# Mutations in an antibody Fv directed at acylphosphatase

An aspartate on one strand of a Bacillota acylphosphatase is the distinctive residue of this site, as both chains of the antibody reach toward it. The rest of the site spreads over neighboring strand residues and a helix.

Target sequence: MERNHLIVHGRVQGVGFRASAKQIADELDITGWAKNKSDGTVEIDAEGEGRQLKQFIDKINEGPTPFAKVQALDITEKEVTNSYDSFRTI

Starting Fv: VH: EVQLVQSGAEVKKPGSSVKVSCKASGGSSKYYAISWVRQAPGQGLEWMGGIASFSDKANYAQKFQGRVTITADESTSTAYMELSSLRSEDTAVYYCAREDFNPDNNYPSWGQGTLVTVSS VL: NFMLTQPHSVSESPGKTVTISCTRSSGSIGENDVYWYQQRPGSAPTTVIYRNNQRPSGVPDRFSGSIDSSSNSASLTISGLKTEDEADYYCQSQEFSTSYMVFGGGTKLTVL

Folding the sequences together gives this model.
Amino acid sequence: MERNHLIVHGRVQGVGFRASAKQIADELDITGWAKNKSDGTVEIDAEGEGRQLKQFIDKINEGPTPFAKVQALDITEKEVTNSYDSFRTI
Amino acid sequence: EVQLVQSGAEVKKPGSSVKVSCKASGGSSKYYAISWVRQAPGQGLEWMGGIASFSDKANYAQKFQGRVTITADESTSTAYMELSSLRSEDTAVYYCAREDFNPDNNYPSWGQGTLVTVSS
Amino acid sequence: NFMLTQPHSVSESPGKTVTISCTRSSGSIGENDVYWYQQRPGSAPTTVIYRNNQRPSGVPDRFSGSIDSSSNSASLTISGLKTEDEADYYCQSQEFSTSYMVFGGGTKLTVL
Repeated sequence: MERNHLIVHGRVQGVGFRASAKQIADELDITGWAKNKSDGTVEIDAEGEGRQLKQFIDKINEGPTPFAKVQALDITEKEVTNSYDSFRTI
Repeated sequence: EVQLVQSGAEVKKPGSSVKVSCKASGGSSKYYAISWVRQAPGQGLEWMGGIASFSDKANYAQKFQGRVTITADESTSTAYMELSSLRSEDTAVYYCAREDFNPDNNYPSWGQGTLVTVSS
Repeated sequence: NFMLTQPHSVSESPGKTVTISCTRSSGSIGENDVYWYQQRPGSAPTTVIYRNNQRPSGVPDRFSGSIDSSSNSASLTISGLKTEDEADYYCQSQEFSTSYMVFGGGTKLTVL
């Protein structure tokens, strides 16, 4: 189990990004949340197995919808909380 | 601070292959990207391809597709670039550049370069 | 997909300010973050600006970066020029989904 905090930069709000991130997370057994920030970025807190978490990050970096354009990705590794039972859009 | 040390200069014959290594030290992030960039004598910087640590697949510039293979070995913190079917115009300094996805320093650090000379 | 065009050379006197332009041929300059590299003769490049306008630790604040949508360009500005600033400078945009790097042709800065 690992946990990563992501800040996703680019054209990532109003493009179905969080909903698609949730779909990818559910397929990979990733828990946590995705949130739009006032600065135009998407914030993600993701918990899961190391390999699945790498796959999740790979798909986020590719742009999870055809309308999303990821310009940059910031990743901070964090201590696992074991407090999430699903992945939510918030 | 990440330090990148590349393998030494090589002299190669046309038609052969070269494999350049790039060893990272001082970096702790498991999330990074490695790019390979070359510079022919008196010329600018040219991107060849790259790989992210969270991906199983490298991406290549179209010019090099089919001749270049980029790999990474996480256990030794070493990335590799192999260029095949060498020609005289492949004579260049080959650089690795590594970008950690750490929000404080998410920008490339560069290796010292590896001169590859292709001559008969 | 797109090209980045830089002037071949620029020169200016010590203590003065120089601006090096980087013009994108197609698509918007704002679609991809712009990076700037300094390369002294015989040396590897070093990053002086990342994400359009951020400075790595250790880069003097007399180096600054900016984006101009109206001219579809990025700029590196160096104020208070020093002789040690004499180098080649490259702009670079990154296609984020593939890590694909597009470099400008480079600009030789001479400090006279």

All structures and binding changes described here are computational predictions, not experimental observations. Numbering is sequential along each chain and follows no antibody scheme. Each mutant is compared with the parent, the best design up to that point, and a mutation is carried forward only where stated.

## Light R51Y

What light R51Y produces is far weaker predicted binding. In the parent, light Arg51 of CDR-L2 forms a salt bridge with target Asp74, whereas the mutant cannot be placed reliably on the target. Tyrosine can donate a hydrogen bond but carries no positive charge, so the carboxylate probably loses an important partner.

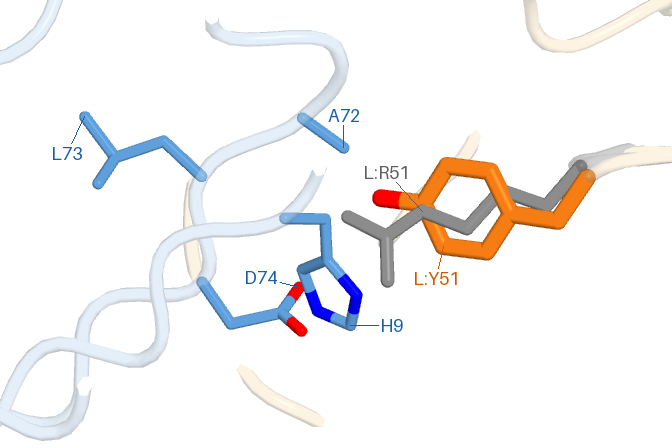
Light R51Y overlaid on the parent's pose, with the old side chain gray, the new one orange, and target His9, Ala72, Leu73 and Asp74 blue. Dashes in these pictures mark polar contacts in a single prediction; only those that persist from model to model count as bonds in the text.

## Heavy S53R

Per the model, binding after heavy S53R moves sharply downward relative to the parent. Heavy Ser53 of CDR-H2 only grazes target Lys54, and the mutant has no well-defined binding mode. A long, positively charged arginine may both crowd this spot and repel the lysine.

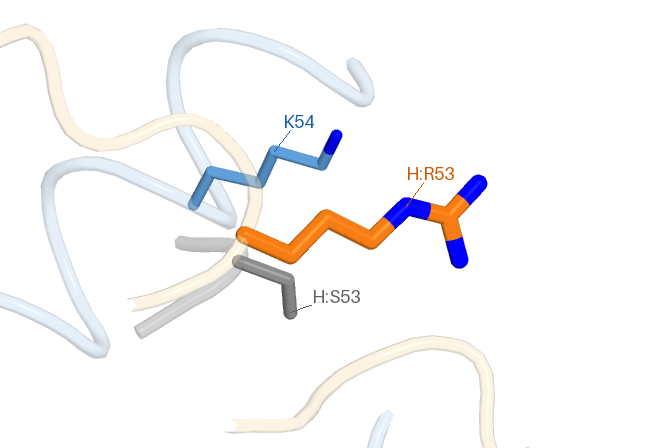
Heavy S53R overlaid on the parent's pose, beside target Lys54.

## Light E31D

For light E31D, the computed call is no appreciable difference. Light Glu31 of CDR-L1 hydrogen-bonds to target Gln71 through its backbone, and aspartate does the same. A main-chain contact need not depend on side-chain length, which plausibly explains the tolerance.

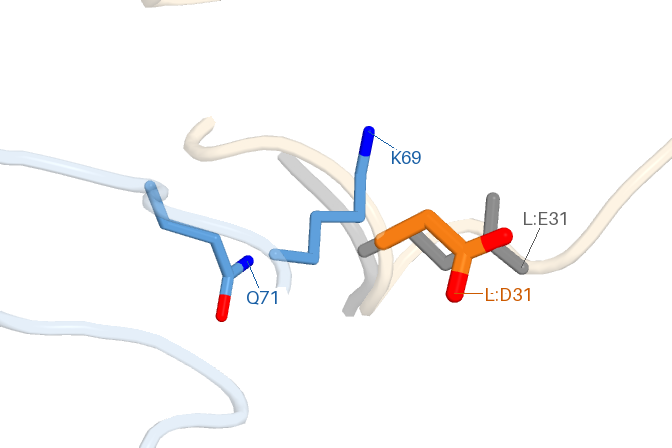
Light E31D with target Lys69 and Gln71.

## Heavy Y31E

Once heavy Y31E is introduced, the predicted interaction weakens greatly. Heavy Tyr31 of CDR-H1 hydrogen-bonds to target Asn4 and lies against that residue and target Ile57, Ile75 and Glu77. No dependable complex emerges for the mutant. Glutamate likely fails to cover the isoleucines as the ring does, while bringing negative charge near target Glu77.

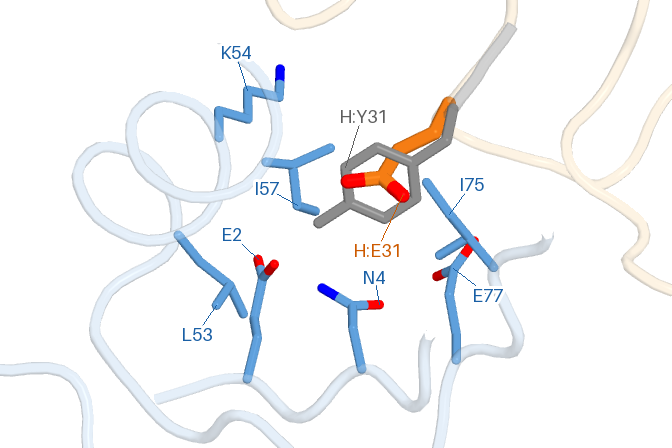
Heavy Y31E overlaid on the parent's pose, among target residues including Asn4, Ile57, Ile75 and Glu77.

## Heavy P103Y

The modelled outcome of heavy P103Y for engagement of the target is a large loss. Heavy Pro103 of CDR-H3 rests against target Asp74, but the mutant's placement is uncertain. Proline is compact and restricts the backbone, so tyrosine may loosen the loop or simply be too large for the space.

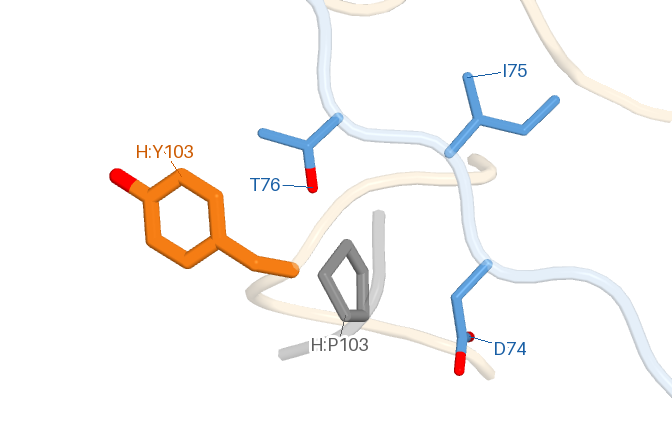
Heavy P103Y overlaid on the parent's pose, with target Asp74, Ile75 and Thr76.

## Heavy S28T

Heavy S28T is predicted to stabilize the complex, and this mutant becomes the parent. Heavy Ser28 of CDR-H1 makes only marginal contact with target Glu77, and threonine has no persistent contact with the target. The contacts therefore do not explain the gain, although a β-branched residue might help to set the shape of the loop.

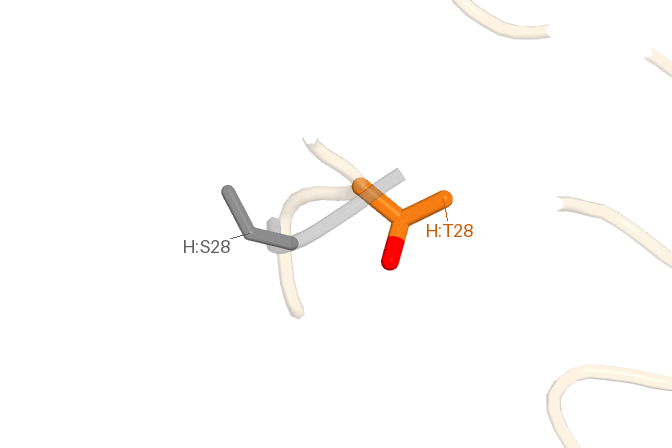
Heavy S28T, with no target residue near enough to be drawn.

## Heavy N106F

Heavy N106F produces much weaker computed binding. Heavy Asn106 of CDR-H3 hydrogen-bonds to target Asp74 and to the backbone of target Leu73, while the mutant yields no trustworthy arrangement. A phenyl ring cannot supply such bonds, and its nonpolar bulk probably sits poorly beside a carboxylate.

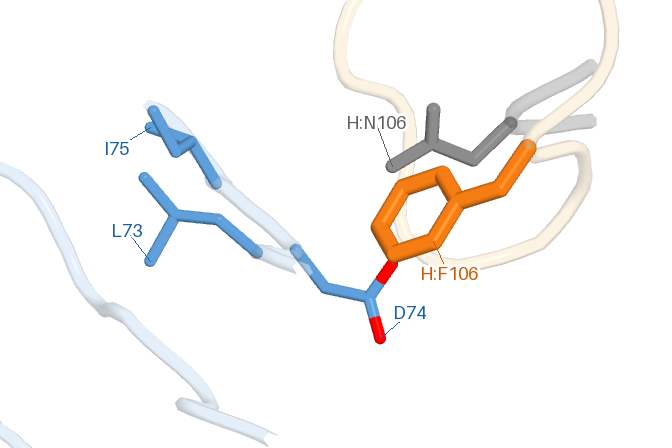
Heavy N106F overlaid on the parent's pose, with target Leu73, Asp74 and Ile75.

## Heavy F101A

According to the model, binding after heavy F101A falls far below that of the parent. Heavy Phe101 of CDR-H3 packs against target Ile75, and the two residues share a main-chain hydrogen bond. Alanine could in principle keep that bond, yet the mutant has no reliable pose. The ring's packing may be what holds the backbones in register.

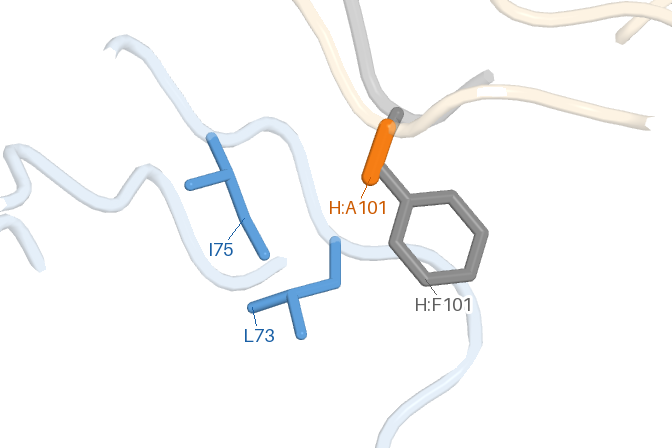
Heavy F101A overlaid on the parent's pose, with target Leu73 and Ile75.

## Heavy F54N

For heavy F54N, the predicted call is far worse. Heavy Phe54 of CDR-H2 lies along the target helix, against Lys54, Ile57, Asp58 and Asn61. With asparagine, the model settles on no clear complex. A small amide is presumably unable to cover the isoleucine and the aliphatic portions of its polar neighbors.

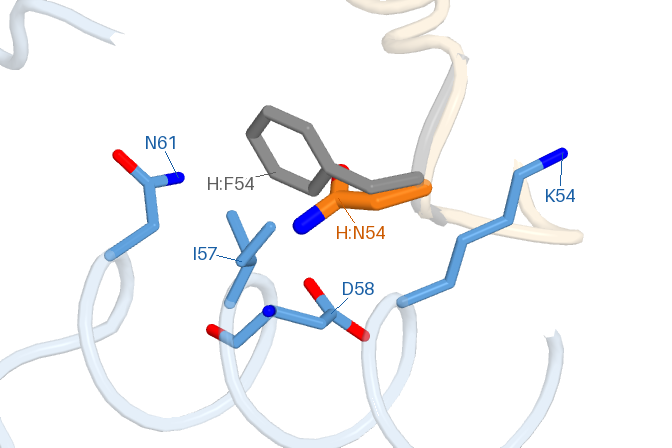
Heavy F54N overlaid on the parent's pose, with target Lys54, Ile57, Asp58 and Asn61.

## Heavy F54L

With heavy F54L in place, the modelled interaction weakens severely. Leucine retains nonpolar character where heavy Phe54 meets the helix, but it too gives no credible binding mode. Taken with the asparagine mutant, this suggests that hydrophobicity alone is insufficient and that the broad, flat ring matters.

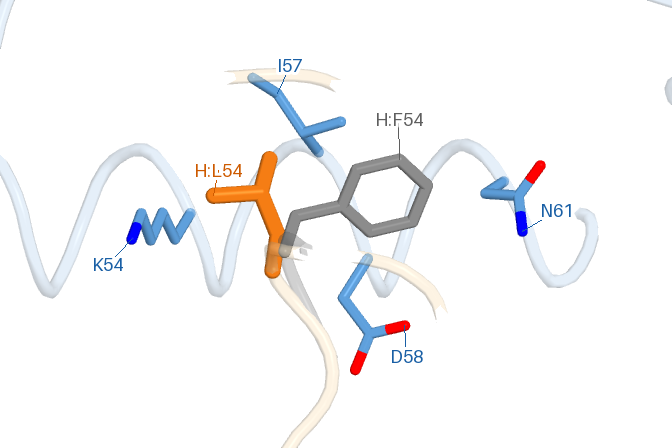
Heavy F54L overlaid on the parent's pose, facing target Lys54, Ile57, Asp58 and Asn61.

## Heavy K30F

The expected outcome of heavy K30F for target engagement is a major loss. Heavy Lys30 of CDR-H1 forms a salt bridge with target Glu2, leans on target Glu77, and hydrogen-bonds to the latter through its own backbone. The mutant cannot be positioned with confidence. Either the missing charge or a bulky ring between acidic residues could be responsible, and this mutant alone cannot separate the two.

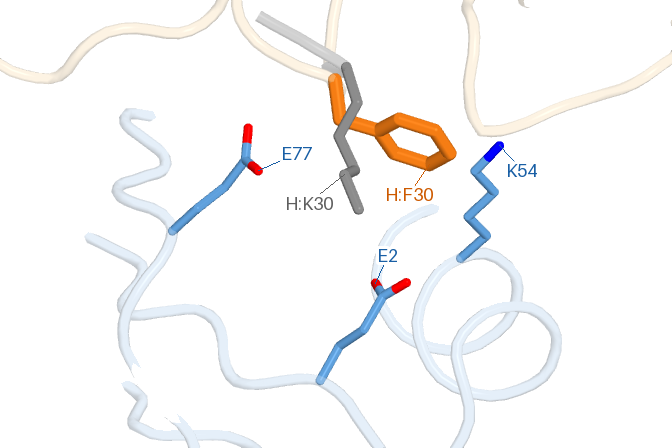
Heavy K30F overlaid on the parent's pose, with target Glu2, Lys54 and Glu77.

## Heavy A52F

Heavy A52F stabilizes the predicted complex and is carried forward alongside heavy S28T. Heavy Ala52 of CDR-H2 has no lasting target contact, and phenylalanine merely brushes target Asn61.

The larger changes occur elsewhere. Heavy Phe54 now also packs against target Leu73, and light Ser97 gains a hydrogen bond to the backbone of target Asn61. Light Glu31 replaces light Glu95 as the salt-bridge partner of target Lys69. The benefit may thus be indirect, with the added ring filling space beside the interface and adjusting how the loops sit.

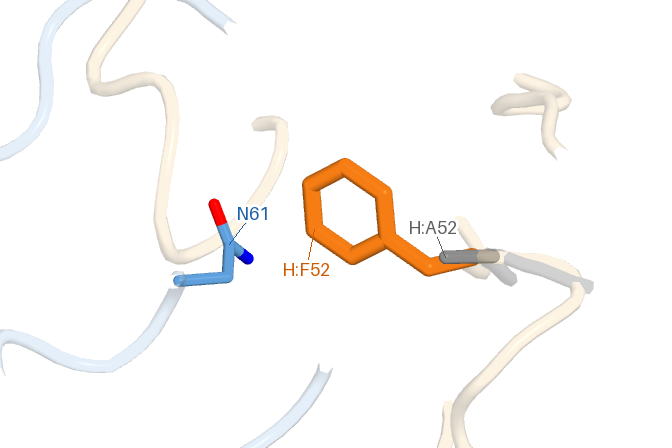
Heavy A52F beside target Asn61.

## Light R51F

What light R51F yields in the model is far weaker binding. The salt bridge from light Arg51 to target Asp74 cannot form, and no convincing complex results. Both aromatic replacements fare badly, with or without a hydroxyl, which points to a need for the charge or reach of arginine.

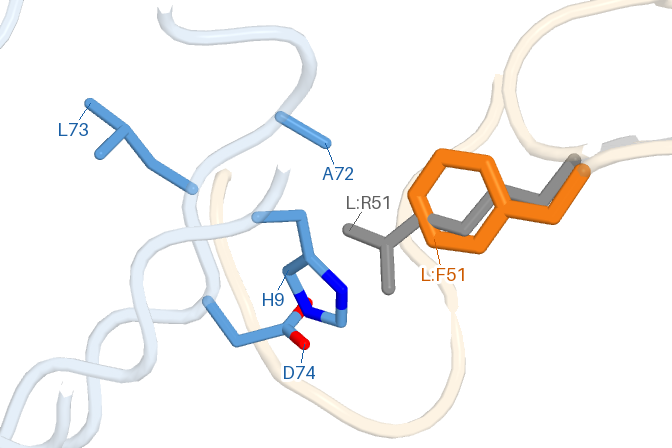
Light R51F overlaid on the parent's pose, with target His9, Ala72, Leu73 and Asp74.

## Light D33Y

Per the model, binding after light D33Y moves upward, and the mutant becomes the parent. Light Asp33 of CDR-L1 scarcely reaches target Gln71 and Ala72. Tyrosine packs against both and hydrogen-bonds to target His9, although heavy Asn106 loses its bond to the backbone of target Leu73. The added packing plausibly outweighs that loss, and removing a negative charge from the vicinity of target Asp74 may also help.

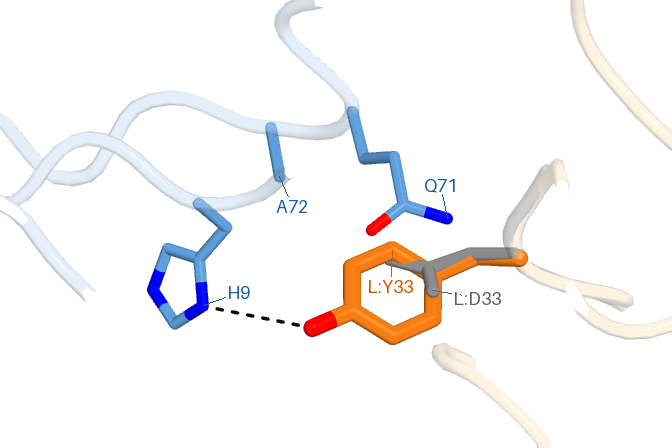
Light D33Y with target His9, Gln71 and Ala72.

## Heavy K30S

For heavy K30S, the computed call is essentially no difference, so the parent keeps lysine. Serine preserves the backbone hydrogen bond to target Glu77 but gives up the packing there and the salt bridge with target Glu2. That bridge thus appears dispensable, and the loss with heavy K30F more likely reflects a poorly accommodated ring.

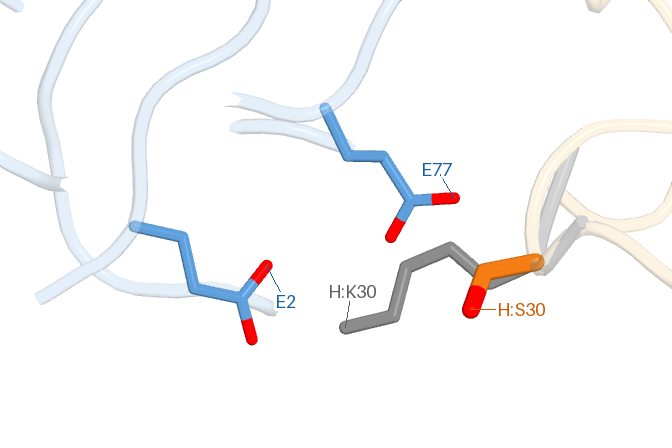
Heavy K30S with target Glu2 and Glu77.

## Light Y33F

Once light Y33F is introduced, the predicted interaction persists at about the same strength, and tyrosine stays in the parent. Phenylalanine loses the hydrogen bond to target His9 but packs against it and against target Gln71 and Ala72. Elsewhere, heavy Ser29 gains a hydrogen bond to target Glu77. The ring seems to matter more than the hydroxyl, though that distant bond could offer some compensation.

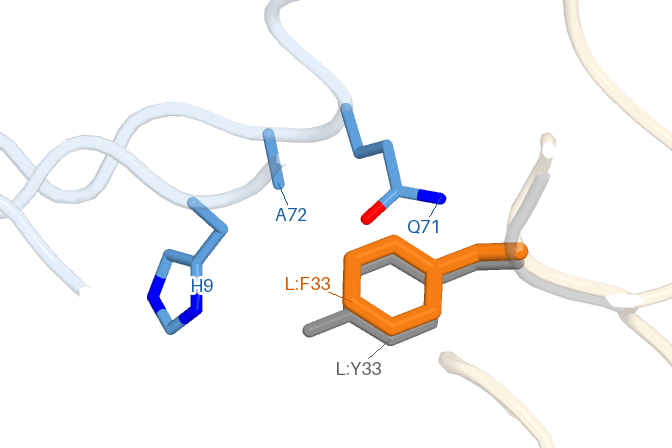
Light Y33F with target His9, Gln71 and Ala72.

## Heavy S28T + heavy A52F + light D33Y

The best design of the series carries heavy S28T + heavy A52F + light D33Y. It is predicted to bind far better than the starting Fv, and its interface is modelled with confidence.

Final Fv: VH: EVQLVQSGAEVKKPGSSVKVSCKASGGTSKYYAISWVRQAPGQGLEWMGGIFSFSDKANYAQKFQGRVTITADESTSTAYMELSSLRSEDTAVYYCAREDFNPDNNYPSWGQGTLVTVSS VL: NFMLTQPHSVSESPGKTVTISCTRSSGSIGENYVYWYQQRPGSAPTTVIYRNNQRPSGVPDRFSGSIDSSSNSASLTISGLKTEDEADYYCQSQEFSTSYMVFGGGTKLTVL

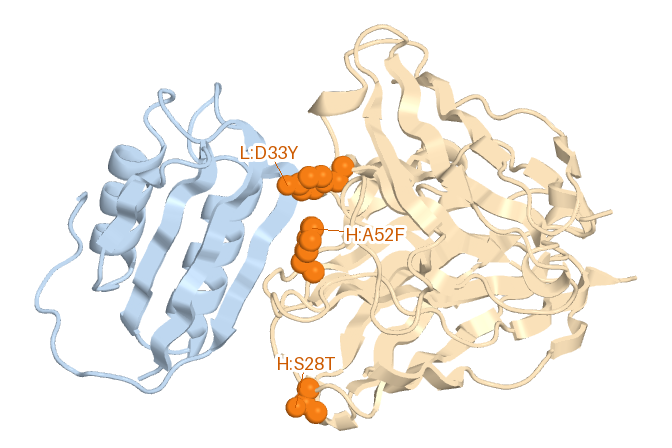
The whole final complex, with the target pale blue, the Fv pale orange, and the side chains of heavy S28T + heavy A52F + light D33Y as orange spheres.

The predictions favor a binder that meets target Asp74 with a positive charge at light 51, a polar hydrogen-bonding side chain at heavy 106, and a compact proline at heavy 103. Around this center they favor aromatic rings: heavy Phe101 on target Ile75, heavy Tyr31 across target Asn4, Ile57 and Ile75, heavy Phe54 along the helix, and tyrosine or phenylalanine at light 33 over target Gln71 and Ala72. Threonine at heavy 28 and phenylalanine at heavy 52 are also preferred, apparently for indirect reasons.

There is some latitude at light 31 and heavy 30, where aspartate and serine, respectively, preserve backbone hydrogen bonds. The predictions disfavor aromatic replacements for the partners of target Asp74, a ring at heavy 30, arginine at heavy 53 beside target Lys54, and smaller or nonaromatic side chains at heavy 31, 54 and 101.